The starting design was a nanobody directed at a plasmid stabilization system protein from Yersiniaceae. All structures and binding outcomes described here were computed, not measured.

Target sequence: MSRYKIAREAQDDLFDIQRYSQAHWGKAQSDKYLSELSDLFSLLATHPDMGRPVSFHKDLFRFPHQHHVAYFLTTPAGLIFIAIMHKSRSPADTLSMRLHEPEASYQVMLQD

Starting nanobody: QVQLQESGGGLVQAGGSLRLSCAASGSGFRIIHMGWYRQAPGKQRELVAAITSTGIIYYANSVKGRFTISRDNAANTVYLQMNSLKPEDTAVYYCNVYIQTSRGERLTYWGQGTQVTVSS

A model of the two together, with the target as the first chain:
């Protein structure tokens, strides 16, 4: 069973993407794009080695899709998506904030 | 139950081409993604290419530009066109299919494997 979770901040990213895409591309294209991202998350959860390493964290990986890049952590329980950011944006500050050091509050939406 | 039938393997000279097919039979499911893995002797099984139902395609770096994955949605079939084959491509190739059943279950199926041998 392929397992993944979407951290709260990444859920906010998806909401922002949905709002932006619906306003600029219309509902049909927005729905299609969000479906593509959902299918991509399933594929990555099945094949996490598709992701490319992000150098400042040993368990952090990235995978681009069209206008965005998905950032995810690998864990024994599956993948955790921590950010979905537009490809033109620099990720470092955002990822740094979401990857709290020892008291990390990104402890993620738990898998049911 | 989903059954996978793989075909198209064989022996070919370096620089040659082969086309692999994998047909998923059965009813009551929707394919989420399909793909091809390969395993050479003494090595770990690796993802070669994958395609989602929405058209997202992934290729391993070692095969980009030489291999093409495609699907026939009506036949629930995935294809791997392998051009410019190298001896390093020699492996057993496995079809992998991830489905959702009509009951909402998510299930993974593996083919039995088909041998591809590329001679120099």
């Amino acid at each position: 069973m392929s397992r993944y979770k979407i951290a709260r901040e990444a859920q906010d990213d998806l909401f922002d993407i949905q709002r932006y895409s619906q306003a600029h591309w219309g509902k049909a294209q927005s729905d299609k794009y969000l479906s593509e991202l959902s299918d991509l998350f399933s594929l990555l959860a099945t094949h996490p080695d598709m992701g490319r390493p992000v150098s400042f964290h040993k368990d952090l990986f990235r995978f681009p899709h069209q206008h965005h890049v998905a950032y995810f952590l690998t864990t024994p329980a599956g993948l955790i998506f921590i950010a979905i950011m537009h490809k033109s944006r620099s990720p470092a500050d955002t990822l740094s904030m979401r990857l709290h050091e020892p008291e990390a509050s990104y402890q993620v939406m738990l898998q049911d | 139950q989903v059954q996978l039938q793989e075909s198209g393997g064989g022996l070919v000279q370096a620089g040659g081409s082969l086309r692999l097919s994998c047909a998923a039979s059965g009813s009551g499911f929707r394919i989420i993604h399909m793909g091809w893995y390969r395993q050479a002797p003494g090595k770990q099984r690796e993802l070669v290419a994958a395609i989602t139902s929405t058209g997202i395609i992934y290729y391993a770096n070692s095969v980009k530009g030489r291999f093409t994955i495609s699907r026939d949605n009506a036949a629930n079939t995935v294809y791997l066109q392998m051009n410019s084959l190298k001896p390093e491509d020699t492996a057993v190739y496995y079809c992998n299919v991830y489905i959702q059943t009509s009951r909402g279950e998510r299930l993974t199926y593996w083919g039995q494997g088909t041998q591809v041998t590329v001679s120099s």

Residues are numbered sequentially along each chain, not by an antibody scheme. The nanobody sat along a helical stretch of the target. In its CDR2 loop, Ser53 and Thr54 hydrogen-bonded to the target's Asp39, while Ile56 and Tyr58 covered a hydrophobic patch that included target Leu40, Met50 and Phe63. His33 in CDR1 hydrogen-bonded to target Thr46, and framework Tyr37 to target His47. From CDR3, Tyr98 rested against target Ser42.

## Thr52 and Ser53

With serine in place of Thr52 and lysine in place of Ser53, predicted binding rose sharply. Ser52 stayed against target Leu43 and hydrogen-bonded to target Asp39, which threonine had only touched. Lys53 lay against that aspartate without the old serine's hydrogen bond, and the binder's Thr54 added a backbone bond to it. The smaller residue at 52 may have let CDR2 settle better, but neither mutation was tested alone. Both were carried forward.

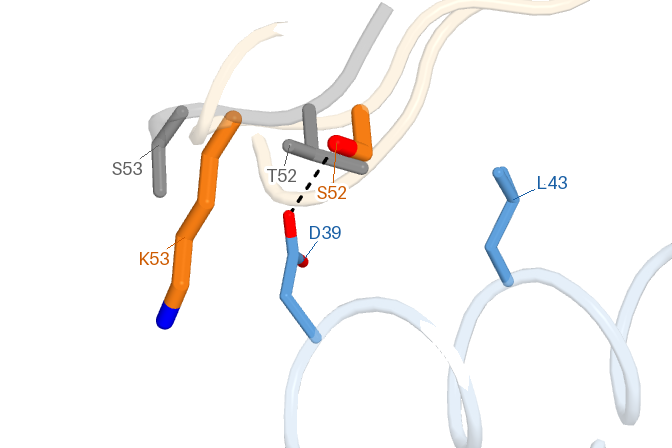
Serine and lysine in place of Thr52 and Ser53, with old side chains gray, new ones orange, and target Asp39 and Leu43 blue. In every panel, a dashed line is a polar contact in that particular model; the text goes by what most predictions agree on, which may be fewer bonds.

## Tyr98 to asparagine

The variant with asparagine in place of Tyr98 was modelled to bind about as well as the best design so far. The tyrosine, which by now leaned on target Ser2, gave way to a short amide that only grazed target Thr46. New contacts from the binder's Arg106 to target Ser42 and Asp112 may have compensated. Tyrosine stayed.

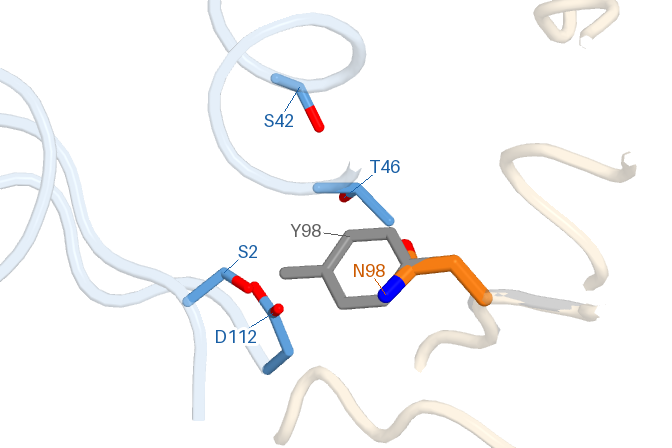
Asparagine in place of Tyr98, with target Ser2, Ser42, Thr46 and Asp112.

## Tyr58 to methionine

Putting methionine in place of Tyr58 greatly loosened the predicted grip. The tyrosine had rested on target Met50, and methionine reached target Leu43, Leu44 and Phe63 as well. Touching more residues did not help, perhaps because a flexible chain could not stand in for a flat, rigid ring. The mutation was dropped.

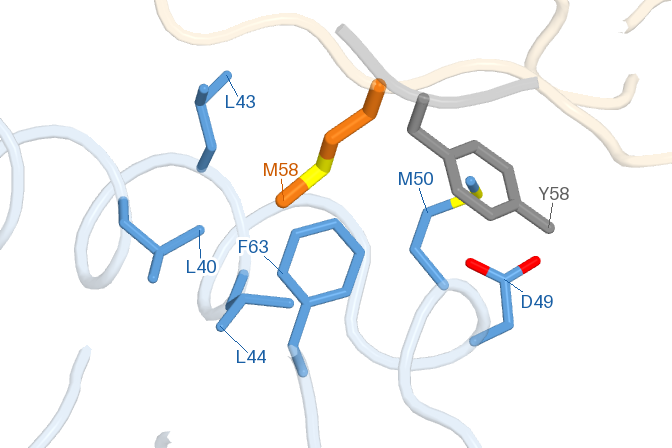
Methionine in place of Tyr58, with target Leu43, Leu44, Met50 and Phe63.

## Tyr98 to leucine

With leucine in place of Tyr98, the nanobody was expected to bind much as before. Leucine gave up target Ser2 and only brushed target Ser42 and Thr46, while the binder's Arg106 again hydrogen-bonded to that Ser42. Polar and hydrophobic replacements had now fared alike, suggesting that the ring contributed little. Leucine was not kept.

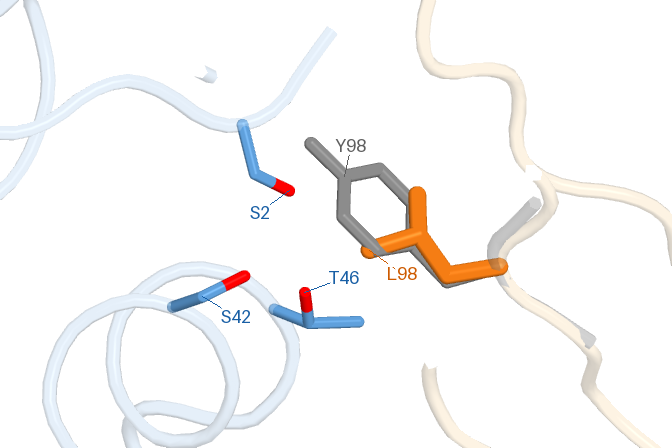
Leucine in place of Tyr98, with target Ser2, Ser42 and Thr46.

## His33 to asparagine

For asparagine in place of His33, the computed consequence was a gain in binding. In the best design so far, histidine had hydrogen-bonded to target Ser42 and the backbone of target Leu43. Asparagine still touched Leu43 but bonded to target Thr46 and His47 instead. Its compact amide, both a donor and an acceptor, probably suited that polar pair better. Asn33 was carried forward.

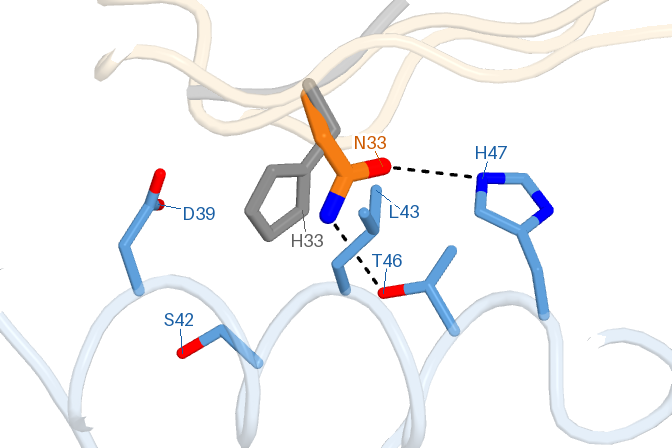
Asparagine in place of His33, with target Ser42, Leu43, Thr46 and His47.

## Lys53 to serine

Serine in place of Lys53 gave the target an essentially unchanged partner in the model. The backbone hydrogen bond to target Asp39 survived, and the restored serine added one from its side chain. This suggested that the first variant's gain owed more to Ser52 than to the lysine's charge. Lys53 stayed.

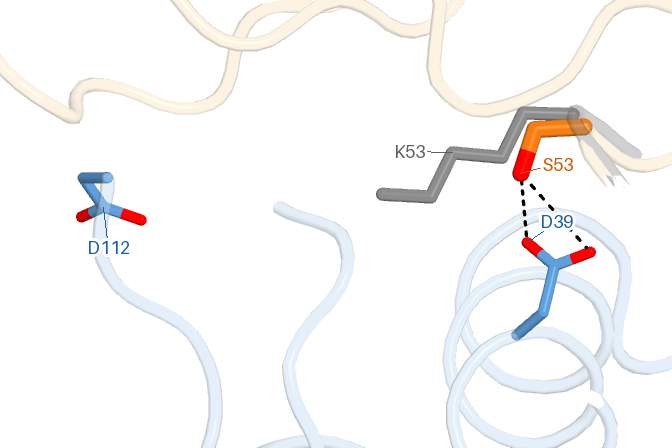
Serine in place of Lys53, with target Asp39 and Asp112.

## Met34 to serine

With serine in place of Met34, predicted binding moved upward. Both residues made only glancing contact with target His47, so direct contacts do not explain the result. The binder's framework Leu47 did gain contact with target Met50, which may reflect a small shift in seating. Ser34 was carried forward.

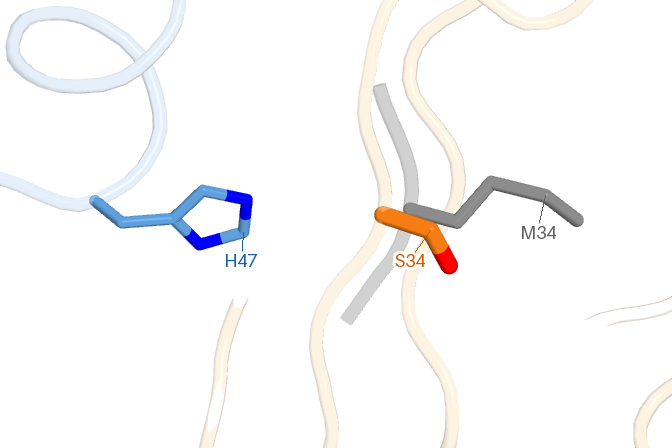
Serine in place of Met34, with target His47.

## Asn33 and Tyr98

The variant with histidine in place of Asn33 and arginine in place of Tyr98 was modelled as a weaker binder. Histidine traded the hydrogen bonds to target Thr46 and His47 for one to target Ser42. Arginine only skimmed Thr46, where the tyrosine had lain since Asn33 arrived. The loss fitted the earlier preference for asparagine, although arginine may have shared the blame. Neither was kept.

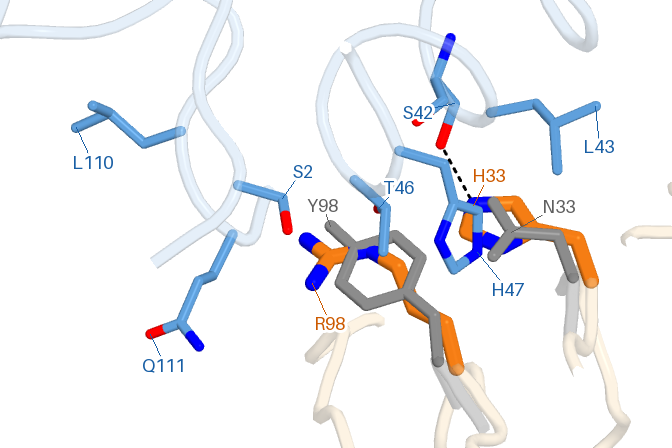
Histidine and arginine in place of Asn33 and Tyr98, with target Ser2, Ser42, Thr46, His47 and Gln111.

## Ser34 to histidine

Putting histidine in place of Ser34 left the predicted grip about the same. Like serine, it hardly reached target His47. Since a bulky ring did as well as a small hydroxyl group, small size alone seemed unlikely to explain serine's advantage over methionine. Ser34 remained.

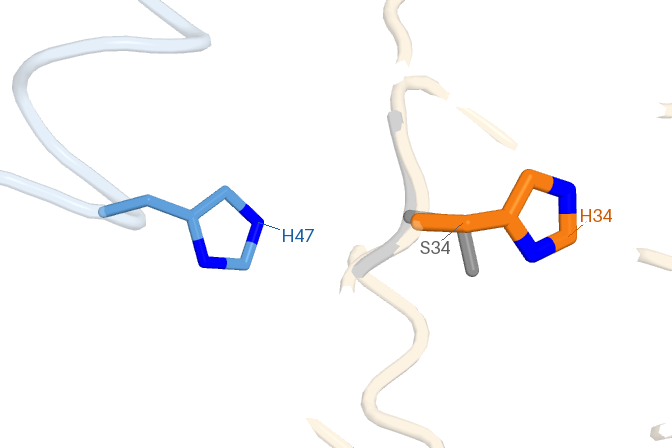
Histidine in place of Ser34, with target His47.

## Lys53 to tyrosine

With tyrosine in place of Lys53, the nanobody was expected to bind about as tightly as before. The lysine's packing against target Asp39 disappeared, but the backbone hydrogen bond held. Lysine, serine and tyrosine had performed alike, so the main chain probably did the work here. Lysine was retained.

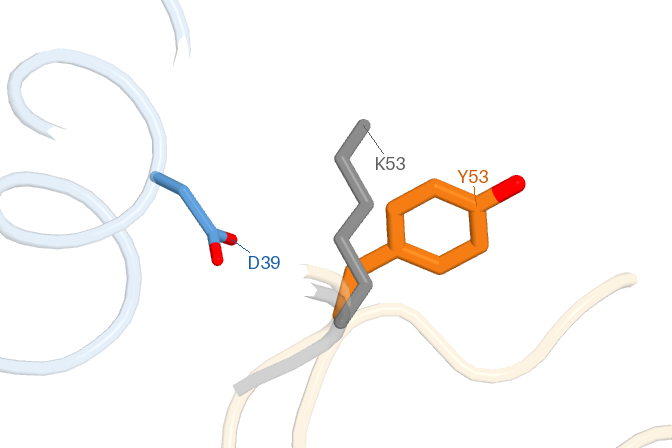
Tyrosine in place of Lys53, with target Asp39.

## Thr54 and Arg106

Serine in place of Thr54, together with lysine in place of Arg106, made no real difference to computed binding. Serine retained the hydroxyl group, and both backbone and side chain still bonded to target Asp39. Lysine lost the arginine's contact with target Gln111 and found no lasting substitute. That contact and the threonine's methyl group both seemed dispensable. Neither mutation was kept.

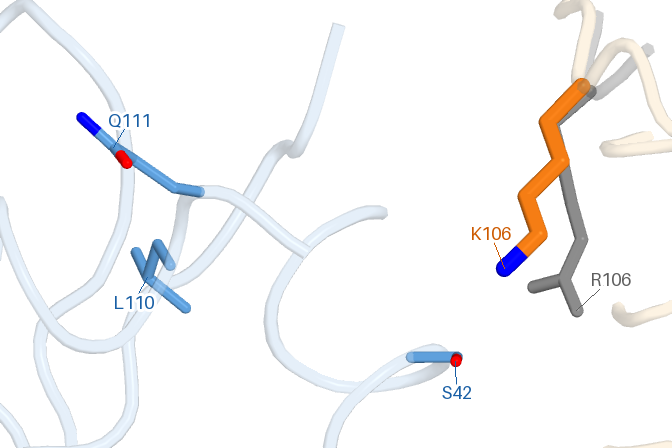
Lysine in place of Arg106, with target Ser42, Leu110 and Gln111.

## Tyr58 to lysine

Lysine in place of Tyr58 gave the target a far looser partner in the model. Its chain lay against target Met50 and Phe63, but its positive charge came close to target Arg52. Repulsion may have contributed, though neutral methionine had also fared badly, pointing to the missing tyrosine as the shared cause. Tyr58 stayed.

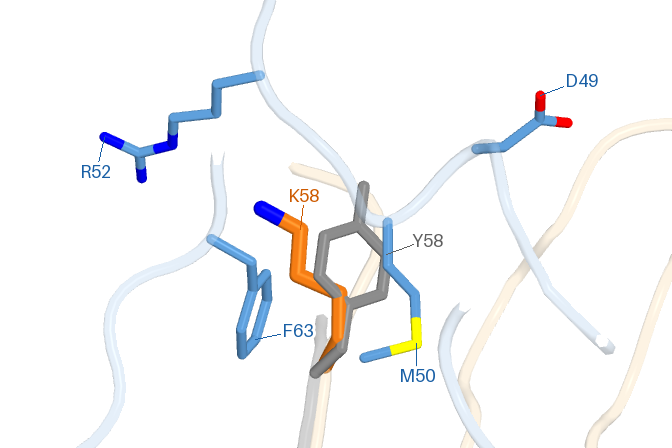
Lysine in place of Tyr58, with target Met50, Arg52 and Phe63.

## Tyr58 and Tyr98

With leucine in place of Tyr58 and phenylalanine in place of Tyr98, predicted binding fell steeply. Leucine touched target Phe63 as well as Met50, phenylalanine shifted from target Thr46 to Ser2, and the binder's Asn96 lost contact with target His47. Earlier single mutations made position 58 the likelier culprit, though this pair could not settle it. Both were dropped.

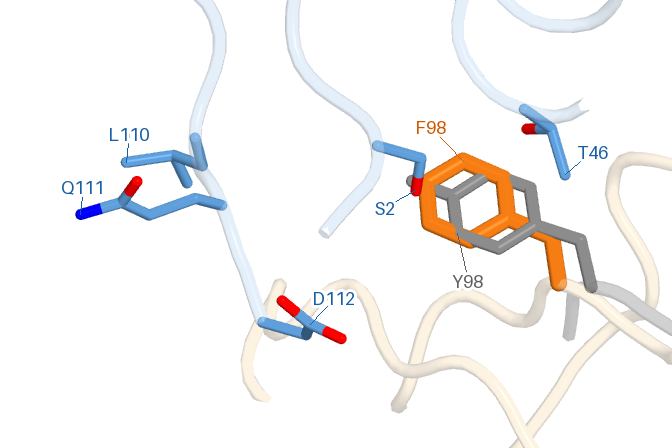
Phenylalanine in place of Tyr98, with target Ser2, Thr46 and Gln111.

## Ile56 to threonine

The variant with threonine in place of Ile56 was modelled as a weaker binder. Isoleucine had nestled against target Leu40, Leu43 and His65, which threonine scarcely reached, and the binder's Ser52 lost its hydrogen bond to target Asp39. A shorter, more polar side chain probably left this largely hydrophobic patch underfilled. Ile56 remained.

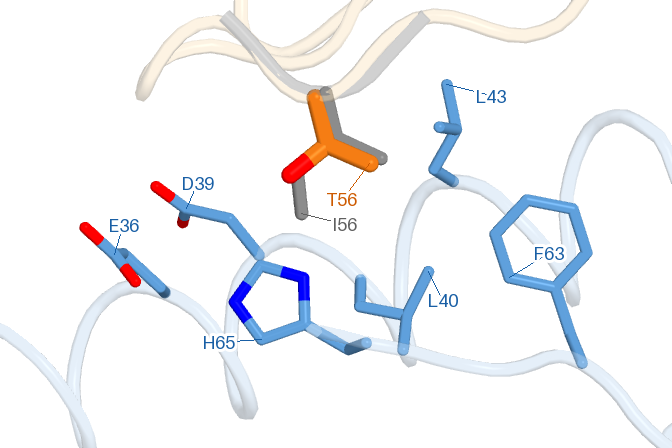
Threonine in place of Ile56, with target Asp39, Leu40, Leu43, Phe63 and His65.

## Thr108 to proline

Putting proline in place of Thr108 loosened the predicted grip. Neither residue touched the target consistently, so the contacts offer no explanation. Proline restricts the backbone and lacks an amide hydrogen, which might have disturbed the base of CDR3. It was not kept.

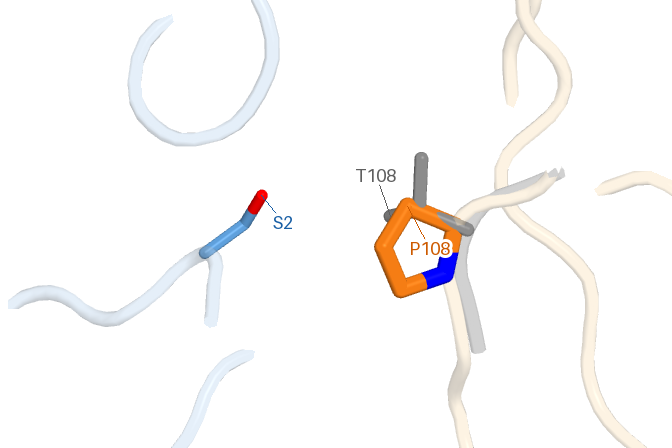
Proline in place of Thr108, with target Ser2.

## Ser52 and Tyr58

With tryptophan in place of Ser52 and valine in place of Tyr58, the nanobody was expected to bind far more loosely. The model could not place it reliably on the target, so its new contacts are unknown. Tryptophan may have crowded the serine's space beside target Asp39 and Leu43, while valine removed the ring that had covered target Met50. Both were discarded.

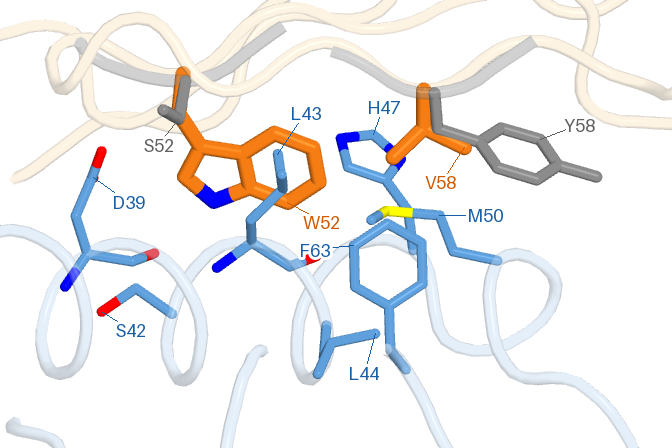
Tryptophan and valine in place of Ser52 and Tyr58, overlaid on the earlier design's pose, with target Asp39, Leu43, Met50 and Phe63.

## Thr108 to isoleucine

Isoleucine in place of Thr108 offered the target a partner of about the same predicted strength. Where threonine had made no lasting contact, isoleucine brushed target Met1, Ser2 and Thr46. Meanwhile, the binder's Asn96 and Tyr98 came away from target His47 and Thr46. This tolerance suggested that the trouble with proline lay in its backbone rather than the loss of a hydroxyl group. Thr108 stayed.

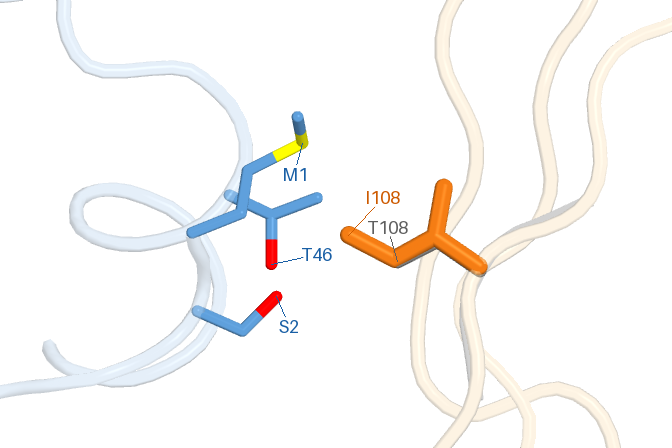
Isoleucine in place of Thr108, with target Met1, Ser2 and Thr46.

## The final design

The best design overall carried Asn33, Ser34, Ser52 and Lys53. It was predicted to bind far better than the starting nanobody, and its interface was modelled with confidence.

Final sequence: QVQLQESGGGLVQAGGSLRLSCAASGSGFRIINSGWYRQAPGKQRELVAAISKTGIIYYANSVKGRFTISRDNAANTVYLQMNSLKPEDTAVYYCNVYIQTSRGERLTYWGQGTQVTVSS

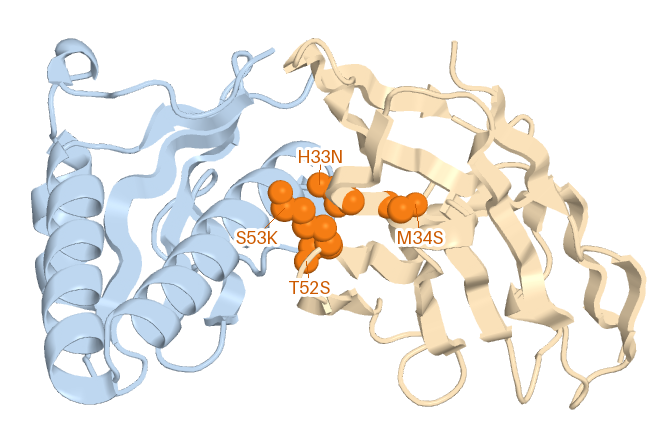
The final complex, with the target pale blue, the nanobody pale orange, and side chains that differ from the start as orange spheres.

## What this target wants

The predictions favor a binder that hydrogen-bonds to two polar sites on the target. At the target's Asp39, they favor small hydroxyl side chains in CDR2, with serine at 52 and threonine or serine at 54, supported by backbone bonds from 53 and 54. At the target's Thr46 and His47, they favor asparagine over histidine at binder position 33, alongside the unmutated Tyr37.

The neighboring hydrophobic surface was best served by the binder's Ile56 against target Leu40 and Leu43, and its Tyr58 against target Met50. Serine or histidine was preferred to methionine at binder position 34, for unclear reasons, while positions 53, 98 and 106 tolerated change. The predictions argue against a small polar residue at 56, proline at 108 and, less certainly, a bulky residue at 52. Above all, they favor keeping Tyr58, since every variant that replaced it was predicted to bind far worse.